# Minibinder mutations against a MerR family transcriptional regulator

The target was a MerR family transcriptional regulator from Oxalobacteraceae.

Target sequence: MKIGELARKSGLTPSAIRFYEEQGLLAPISRTAAGYREYSNYAMERLHVIQVSKRLGFSLDVIKGMFGENGQCLKKEILERTETRLLEVEEQQEALARQHRELLALRAILRDESVSRPFCENLAVN

Starting binder: SIRAEIRRLEARLREIRAQLAAASARYERQKAENRRRLASGELSRAEAHAELQAIESEHMRIAVPLHEQEFEVEDRIRELRRLL

Predicted structure:
């Protein structure tokens, strides 16, 4: 199919599809005599995988490694990258949990009417 | 003339492609810097991931309009060549 039809079916602009092509995530199967790019019927599935993977926070370089030479999904590679992505998410969860605990402690101190005014002066110390 | 217009559009296309190449080179340098800072410990895994997402978004913001211009110029050249 031509890039215009692929764009309509995928909900992407032709320029966004061209961007993914430049990144090595998609390739046309041929060009017409007039020079128009043609894509296989599987291009829709490829774009869907790209869009889902971007939503899960995979980098474009990581997504590129999810496909083999024939365009097939590489389950083992996808699993390995998913495990790495989970570690990144877990690290951020831990950082947020630490911040949440610190905010709870600060709120408790600020709500305690017996805490003297020097608290804020000590926080402002360089 | 039609041929003169085609030559002018081909020059514009070369400039657009040069701008895309320059943007891609900067993008690759930014990614390499991100990888280096992660490997050195300057960035955590979460920080490196967030920075990489920002680098990708910025490159897309620059490159997508250039690809729009590229398509417009390519289409115009094709139209003019059909008149020859």
């Amino acid at each position: 199919m031509k890039i215009g039809e692929l764009a309509r079916k995928s909900g992407l602009t032709p320029s966004a599809i061209r961007f993914y092509e430049e990144q090595g995530l998609l390739a046309p199967i041929s060009r017409t005599a007039a020079g128009y790019r043609e894509y296989s019927n599987y291009a829709m599935e490829r774009l869907h995988v790209i869009q889902v993977s971007k939503r899960l926070g995979f980098s474009l370089d990581v997504i590129k490694g999810m496909f083999g030479e024939n365009g097939q999904c590489l389950k083992k590679e996808i699993l390995e990258r998913t495990e790495t992505r989970l570690l990144e998410v877990e690290e951020q969860q831990e950082a947020l949990a630490r911040q949440h605990r610190e905010l709870l402690a600060l709120r408790a101190i600020l709500r305690d009417e017996s805490v003297s005014r020097p608290f804020c002066e000590n926080l402002a110390v360089n | 003339s039609i041929r003169a217009e085609i030559r002018r559009l081909e020059a514009r296309l070369r400039e657009i492609r040069a701008q895309l190449a320059a943007a891609s080179a900067r993008y690759e340098r930014q990614k390499a810097e991100n990888r280096r800072r992660l490997a050195s410990g300057e960035l955590s895994r979460a920080e490196a991931h967030a920075e990489l997402q920002a680098i990708e978004s910025e490159h897309m913001r620059i490159a997508v309009p250039l690809h729009e211009q590229e398509f417009e110029v390519e289409d115009r050249i094709r139209e003019l060549r059909r008149l020859l």

All structures were modelled, and every outcome was a prediction drawn from scoring a modelled interface, not a measurement.

## E56F

In the starting design, the first parent, binder E56 on helix 2 lay against target S59 and L60 and hydrogen-bonded to the L60 backbone. Mutating it to phenylalanine was predicted to be highly damaging. The variant could not be placed reliably on the target, perhaps because a bulky ring cannot accept the backbone hydrogen bond as a carboxylate does.

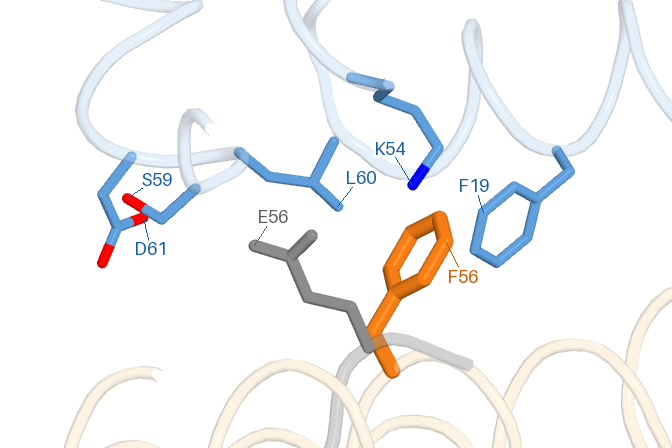
E56F near target S59, L60 and D61, with the old side chain gray, the new one orange and target residues blue. In every panel, a dashed line is a polar contact in that particular model; some don't hold up in repeat predictions, and the text doesn't count them.

## H67Y and F71V

Further along helix 2, binder H67 touched target S15, R18, F19 and E22, hydrogen-bonding to the last, while binder F71 covered target I3, P14, S15 and R18. The double variant ranked lower than the parent. Tyrosine kept the histidine's neighbours without its hydrogen bond, and valine only grazed R18. Lost packing at position 71 was a plausible cause, though the mutations were not separated.

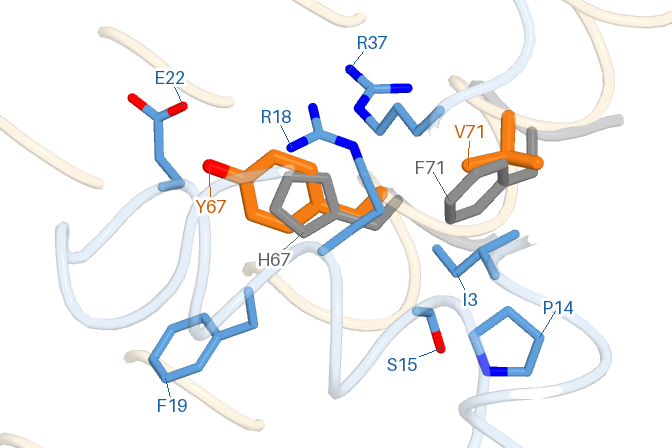
H67Y and F71V with target I3, P14, S15, R18, F19 and E22.

## K31G and F71K

Binder K31, on helix 1, formed a salt bridge with target D61, and binder F71 rested on the target patch around P14. Together, these mutations were predicted to weaken binding greatly. No dependable binding geometry emerged. Glycine removed a charge pair and may have loosened the helix, while lysine may have been repelled by target R18.

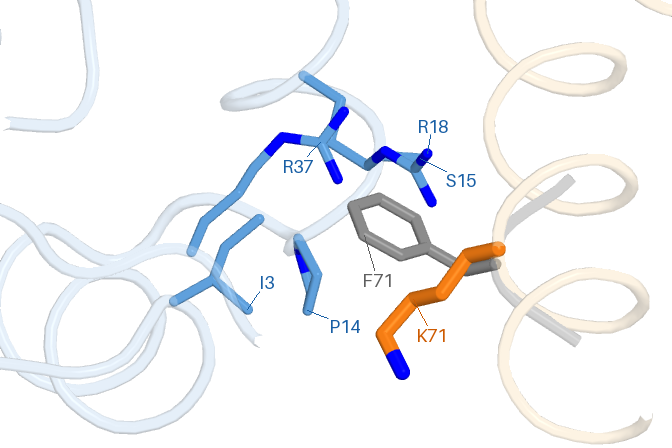
F71K beside target I3, P14, S15, R18 and R37.

## L52N and F71K

Here the same replacement of binder F71 accompanied a mutation of L52, a helix 2 residue that leaned on target S59. The result was inferior by the score. Asparagine hardly reached S59, and lysine kept target P14 and R18 but not I3 or S15. New salt bridges, from binder R45 to target E91 and binder E74 to target R18, apparently did not repay the thinner packing. This milder loss suggested that K31G had contributed to the preceding result.

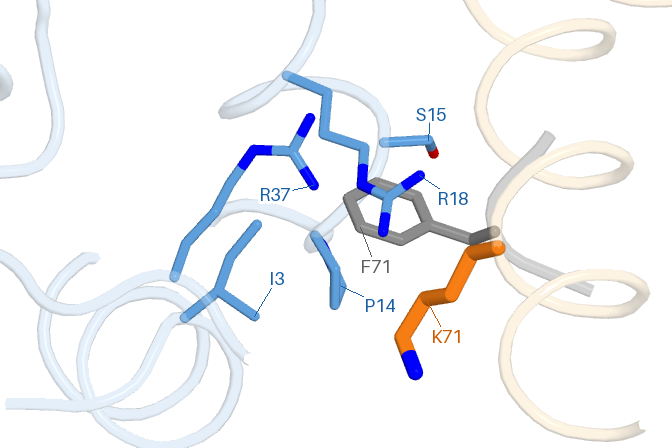
F71K, from the variant carrying L52N, near target P14 and R18.

## S44Y and H67T

Binder S44 sat in a loop and brushed target E91, whereas binder H67 was set among target S15, R18, F19 and E22. This variant ranked far lower than the parent. Tyrosine found no lasting partner. Threonine still touched R18 and hydrogen-bonded to E22 but lost the other packing, which suggested that filling this site mattered more than the hydrogen bond. A cost from S44Y could not be excluded.

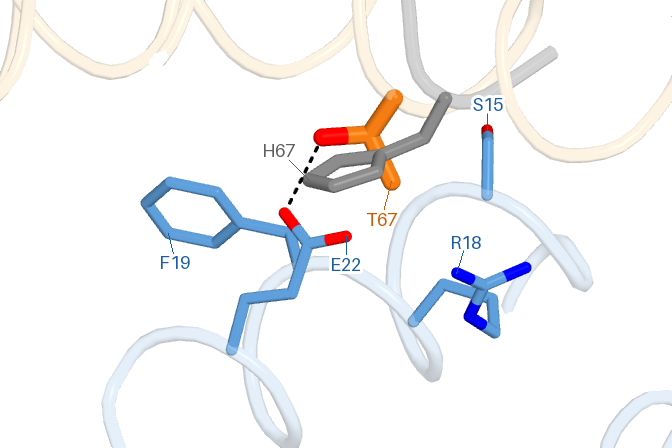
H67T among target S15, R18, F19 and E22.

## V64A

Binder V64 was one of several helix 2 residues around target F19. Trimming it to alanine was predicted to be damaging. The binder adopted a different pose, with alanine only skimming target F19 and E22. Valine's extra nonpolar bulk may have helped seat the helix.

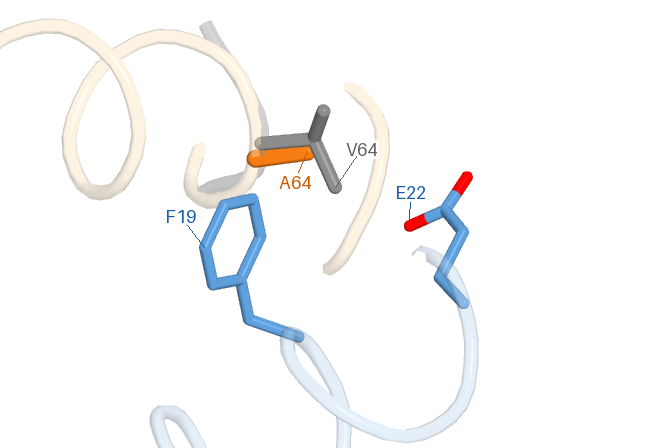
V64A near target F19 and E22, with the old binder laid onto the new pose.

## E56V and V64H

These mutations altered binder E56, which bonded to the backbone of target L60, and binder V64, which met target F19. By the score, the variant was greatly inferior. Its placement was too uncertain for contacts to be read. Valine, like phenylalanine, lacks a side-chain acceptor for the backbone bond, and the larger, more polar histidine may have added to the cost.

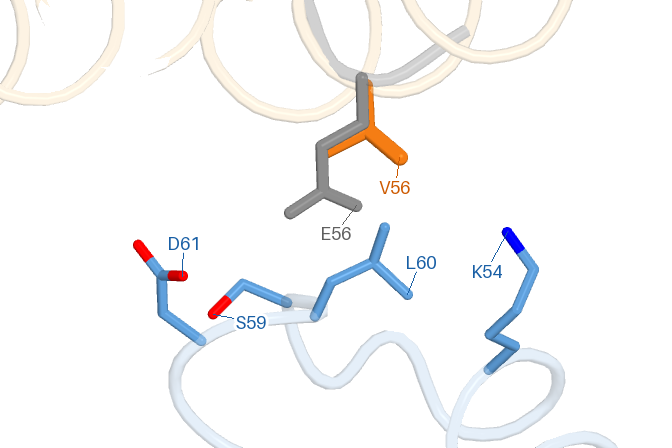
E56V near target K54, S59, L60 and D61, with the variant laid onto the parent's pose.

## L52Y and R78A

On helix 2, binder L52 contacted target S59 and binder R78 lay against target Y36. The pair of mutations was predicted to weaken binding. Tyrosine retained S59 and added a hydrogen bond to target D61, but alanine made no consistent contact. Losing Y36 seemed the likelier cause, although neither mutation was tested alone.

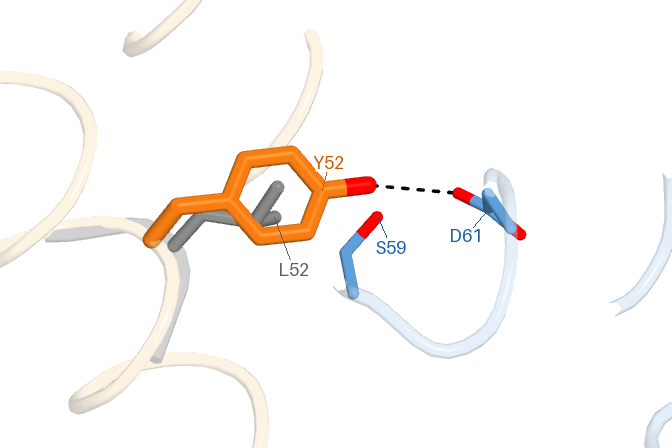
L52Y beside target S59 and D61.

## E56T and H67S

Small hydroxyl side chains replaced binder E56, at target S59 and L60, and binder H67, at target S15, R18, F19 and E22. The predicted damage was severe, and the starting design remained the parent. The model gave no trustworthy arrangement of the two chains. Both replacements may have been too short to reach the original partners.

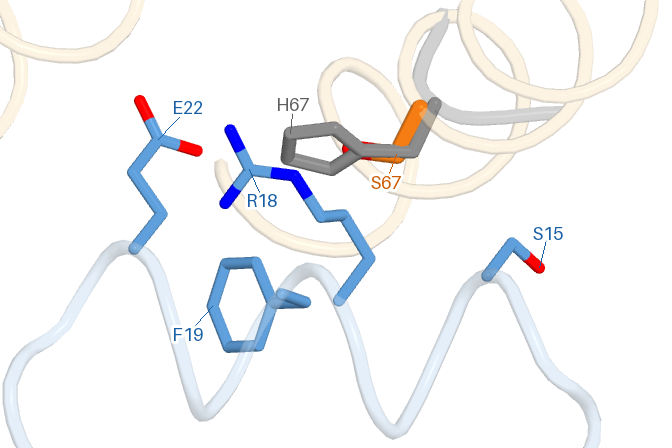
H67S near target S15, R18, F19 and E22, with the variant laid onto the parent's pose.

## A46L and H67F

Binder A46, early in helix 2, touched target E91 and Q92 and made a backbone hydrogen bond to E91. Binder H67 combined packing with its hydrogen bond to target E22. This variant ranked higher and became the parent, carrying both mutations forward.

Leucine rested on Q92, and phenylalanine contacted target S15, R18, F19 and E22 without the hydrogen bond. Binder R45 gained a salt bridge to target E91 and binder R78 reached target A34, while binder H49 and V64 lost their packing on target E88 and F19, respectively. A nonpolar ring plausibly suited F19 and the aliphatic parts of R18 and E22, but the credit belonged to the pair. The similar tyrosine had been tried only alongside F71V.

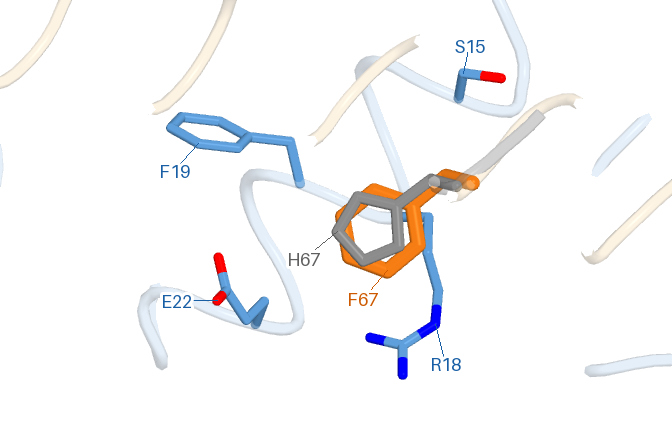
H67F among target S15, R18, F19 and E22.

## A63I

Binder A63, midway along helix 2, pointed its methyl group at target F19. With isoleucine there, the design ranked far lower than the new parent. Isoleucine still touched F19, but binder H59 no longer did. The branched side chain probably crowded a closely fitted spot.

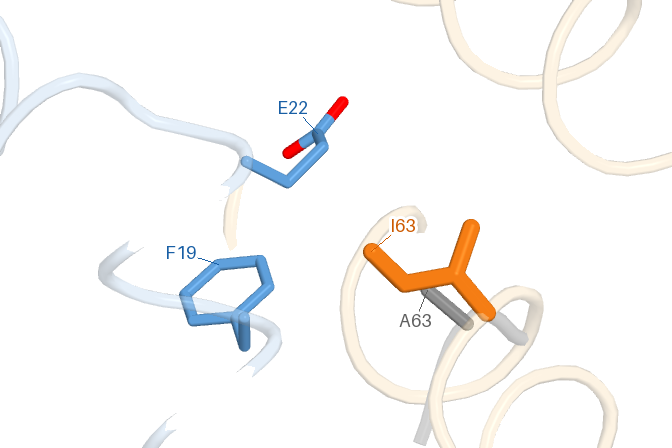
A63I beside target F19 and E22.

## K31D and R78I

Binder K31 paired with target D61. Binder R78 lay against target A34 and Y36 and hydrogen-bonded to the backbone of A34 and G35. Mutating both was predicted to weaken binding sharply. Aspartate held no stable contact, and isoleucine touched all three of the arginine's partners without hydrogen bonds. Binder H59 gained a bond to target Q23, but binder R17 came near the like-charged target R31 and R37. The loss of polar pairing at either mutated site could have been responsible.

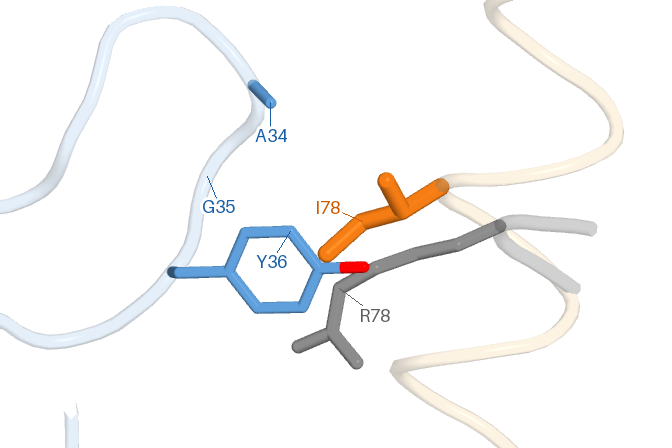
R78I with target A34, G35 and Y36.

## F71L

In the parent, binder F71 contacted target I3, P14 and R18. Leucine was predicted to be advantageous, and this variant became the parent. The new side chain kept P14 and R18 but gave up I3. Elsewhere, binder H49 switched its hydrogen bond from the target G57 backbone to target R85, and binder R17 approached target R37. The contacts did not clearly explain the gain. Leucine may have fitted more easily than a rigid ring while reaching further than valine.

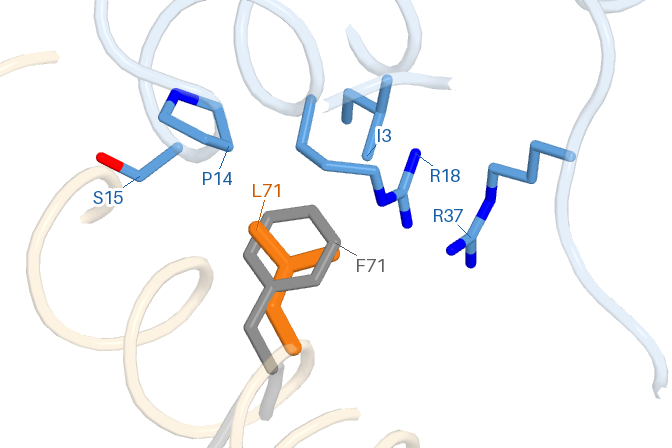
F71L near target I3, P14, S15 and R18.

## L46A and L71N

Binder L46, which lay on target E91 and Q92, reverted to alanine, while binder L71, on target P14 and R18, became asparagine. The variant was far inferior by the score. Alanine recovered its backbone bond to E91 but lost Q92. Asparagine traded packing for a hydrogen bond to R18, and the salt bridge from binder E74 to target R37 disappeared. Reduced nonpolar contact at one or both sites was the likely cost.

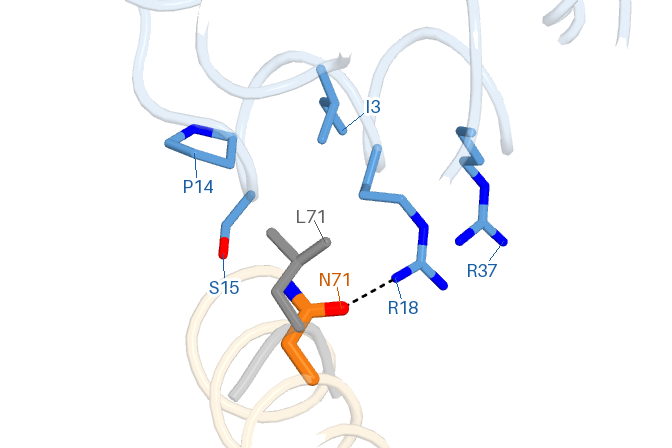
L71N near target P14, R18 and R37.

## E68K and E70I

Of these two helix 2 glutamates, binder E68 made only glancing contact with target S15, and binder E70 formed a salt bridge with target R18. Replacing them was predicted to be very damaging. No reliable complex was obtained. Removing two negative charges and adding a positive one probably suited the region around target R18 and R37 poorly.

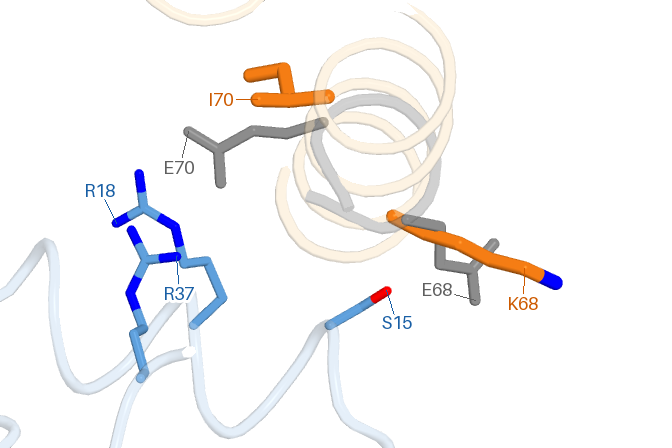
E68K and E70I with target S15, R18 and R37.

## S1G

Binder S1, at the N-terminus, had no persistent contact with the target. Glycine was predicted to be tolerated, ranking about level with the parent, which was kept. It too stayed clear of the target, which probably explained the lack of effect.

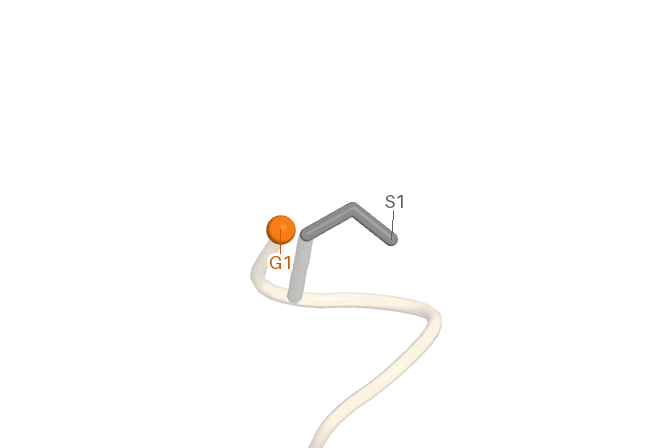
S1G, with no target residue close enough to be drawn.

## Q53L

Binder Q53, on helix 2, hydrogen-bonded to the backbone of target G57. The leucine variant ranked about the same and was not carried forward. Leucine settled against target S59, while binder H49 moved its hydrogen bond from target R85 to the G57 backbone. These contacts may have made up for the missing glutamine.

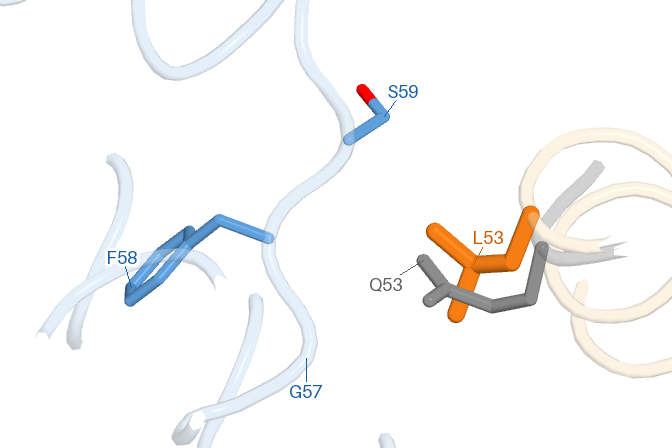
Q53L beside target G57, F58 and S59.

## L46V and F67L

Binder L46 touched target E91 and Q92, and binder F67 spanned target S15, R18, F19 and E22. Shrinking both left predicted binding essentially unchanged, and the parent stayed. Valine kept both partners, leucine kept all but S15, and binder R45 gained packing on target E88. Position 67 thus appeared not to need an aromatic ring, provided a sizeable nonpolar group remained.

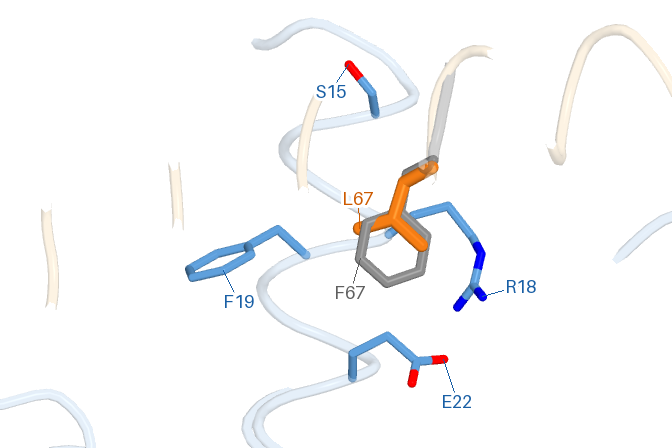
F67L among target S15, R18, F19 and E22.

## Y27R

Binder Y27, on helix 1, lay just within reach of target Q23 and L60. Arginine at this position ranked lower than the parent. It hydrogen-bonded to Q23, but binder R45 lost its salt bridge to target E91, and binder H49 exchanged target R85 for the G57 backbone. These distant changes might have reflected a small shift of the binder; the local contacts did not explain the decline.

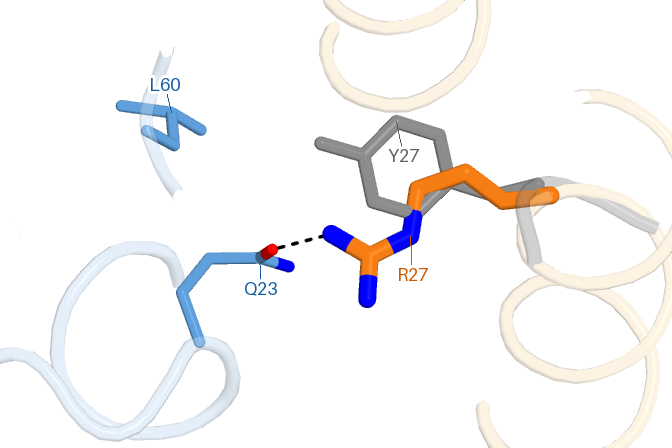
Y27R near target Q23 and L60.

## The final design

The best design carried A46L, H67F and F71L. It ranked far higher than the starting design, and its interface was predicted with confidence.

Final binder: SIRAEIRRLEARLREIRAQLAAASARYERQKAENRRRLASGELSRLEAHAELQAIESEHMRIAVPLFEQELEVEDRIRELRRLL

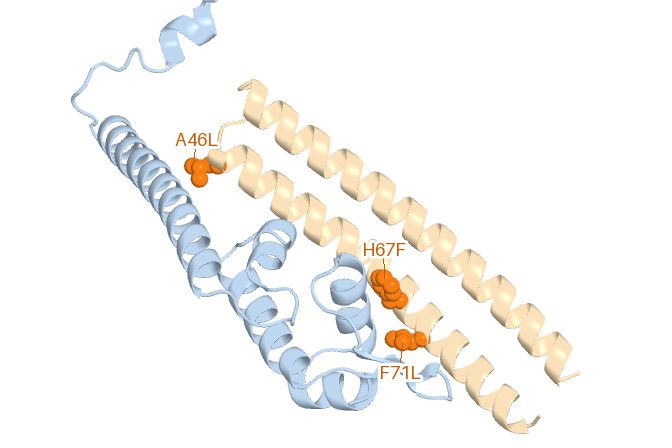
The whole final complex, with the target pale blue, the binder pale orange and the side chains changed by A46L, H67F and F71L as orange spheres.

## What the target wanted from a binder

The predictions favored an interface carried mainly by binder helix 2. Position 67 suited phenylalanine or leucine against target R18, F19 and E22, and position 71 did best with leucine against target P14 and R18, the only gain traced to a single mutation. Binder H59, M60, A63 and V64 surrounded target F19, with alanine preferred to isoleucine at 63 and valine to alanine at 64. Leucine or valine suited binder position 46, beside target E91 and Q92.

Favored designs also kept polar links from binder to target: E56 to the L60 backbone, K31 to D61, R45 to E91, E70 to R18 and E74 to R37, with binder R78 lying against target A34 and Y36. Among these, only E56 was mutated alone, and every variant that replaced it lacked a reliable pose.

The predictions argued against removing those links, crowding binder position 63, or placing arginine at 27. On the less certain evidence of paired mutations, they also disfavored small polar residues at 67, short or polar ones at 71, and added positive charge facing the target's arginines.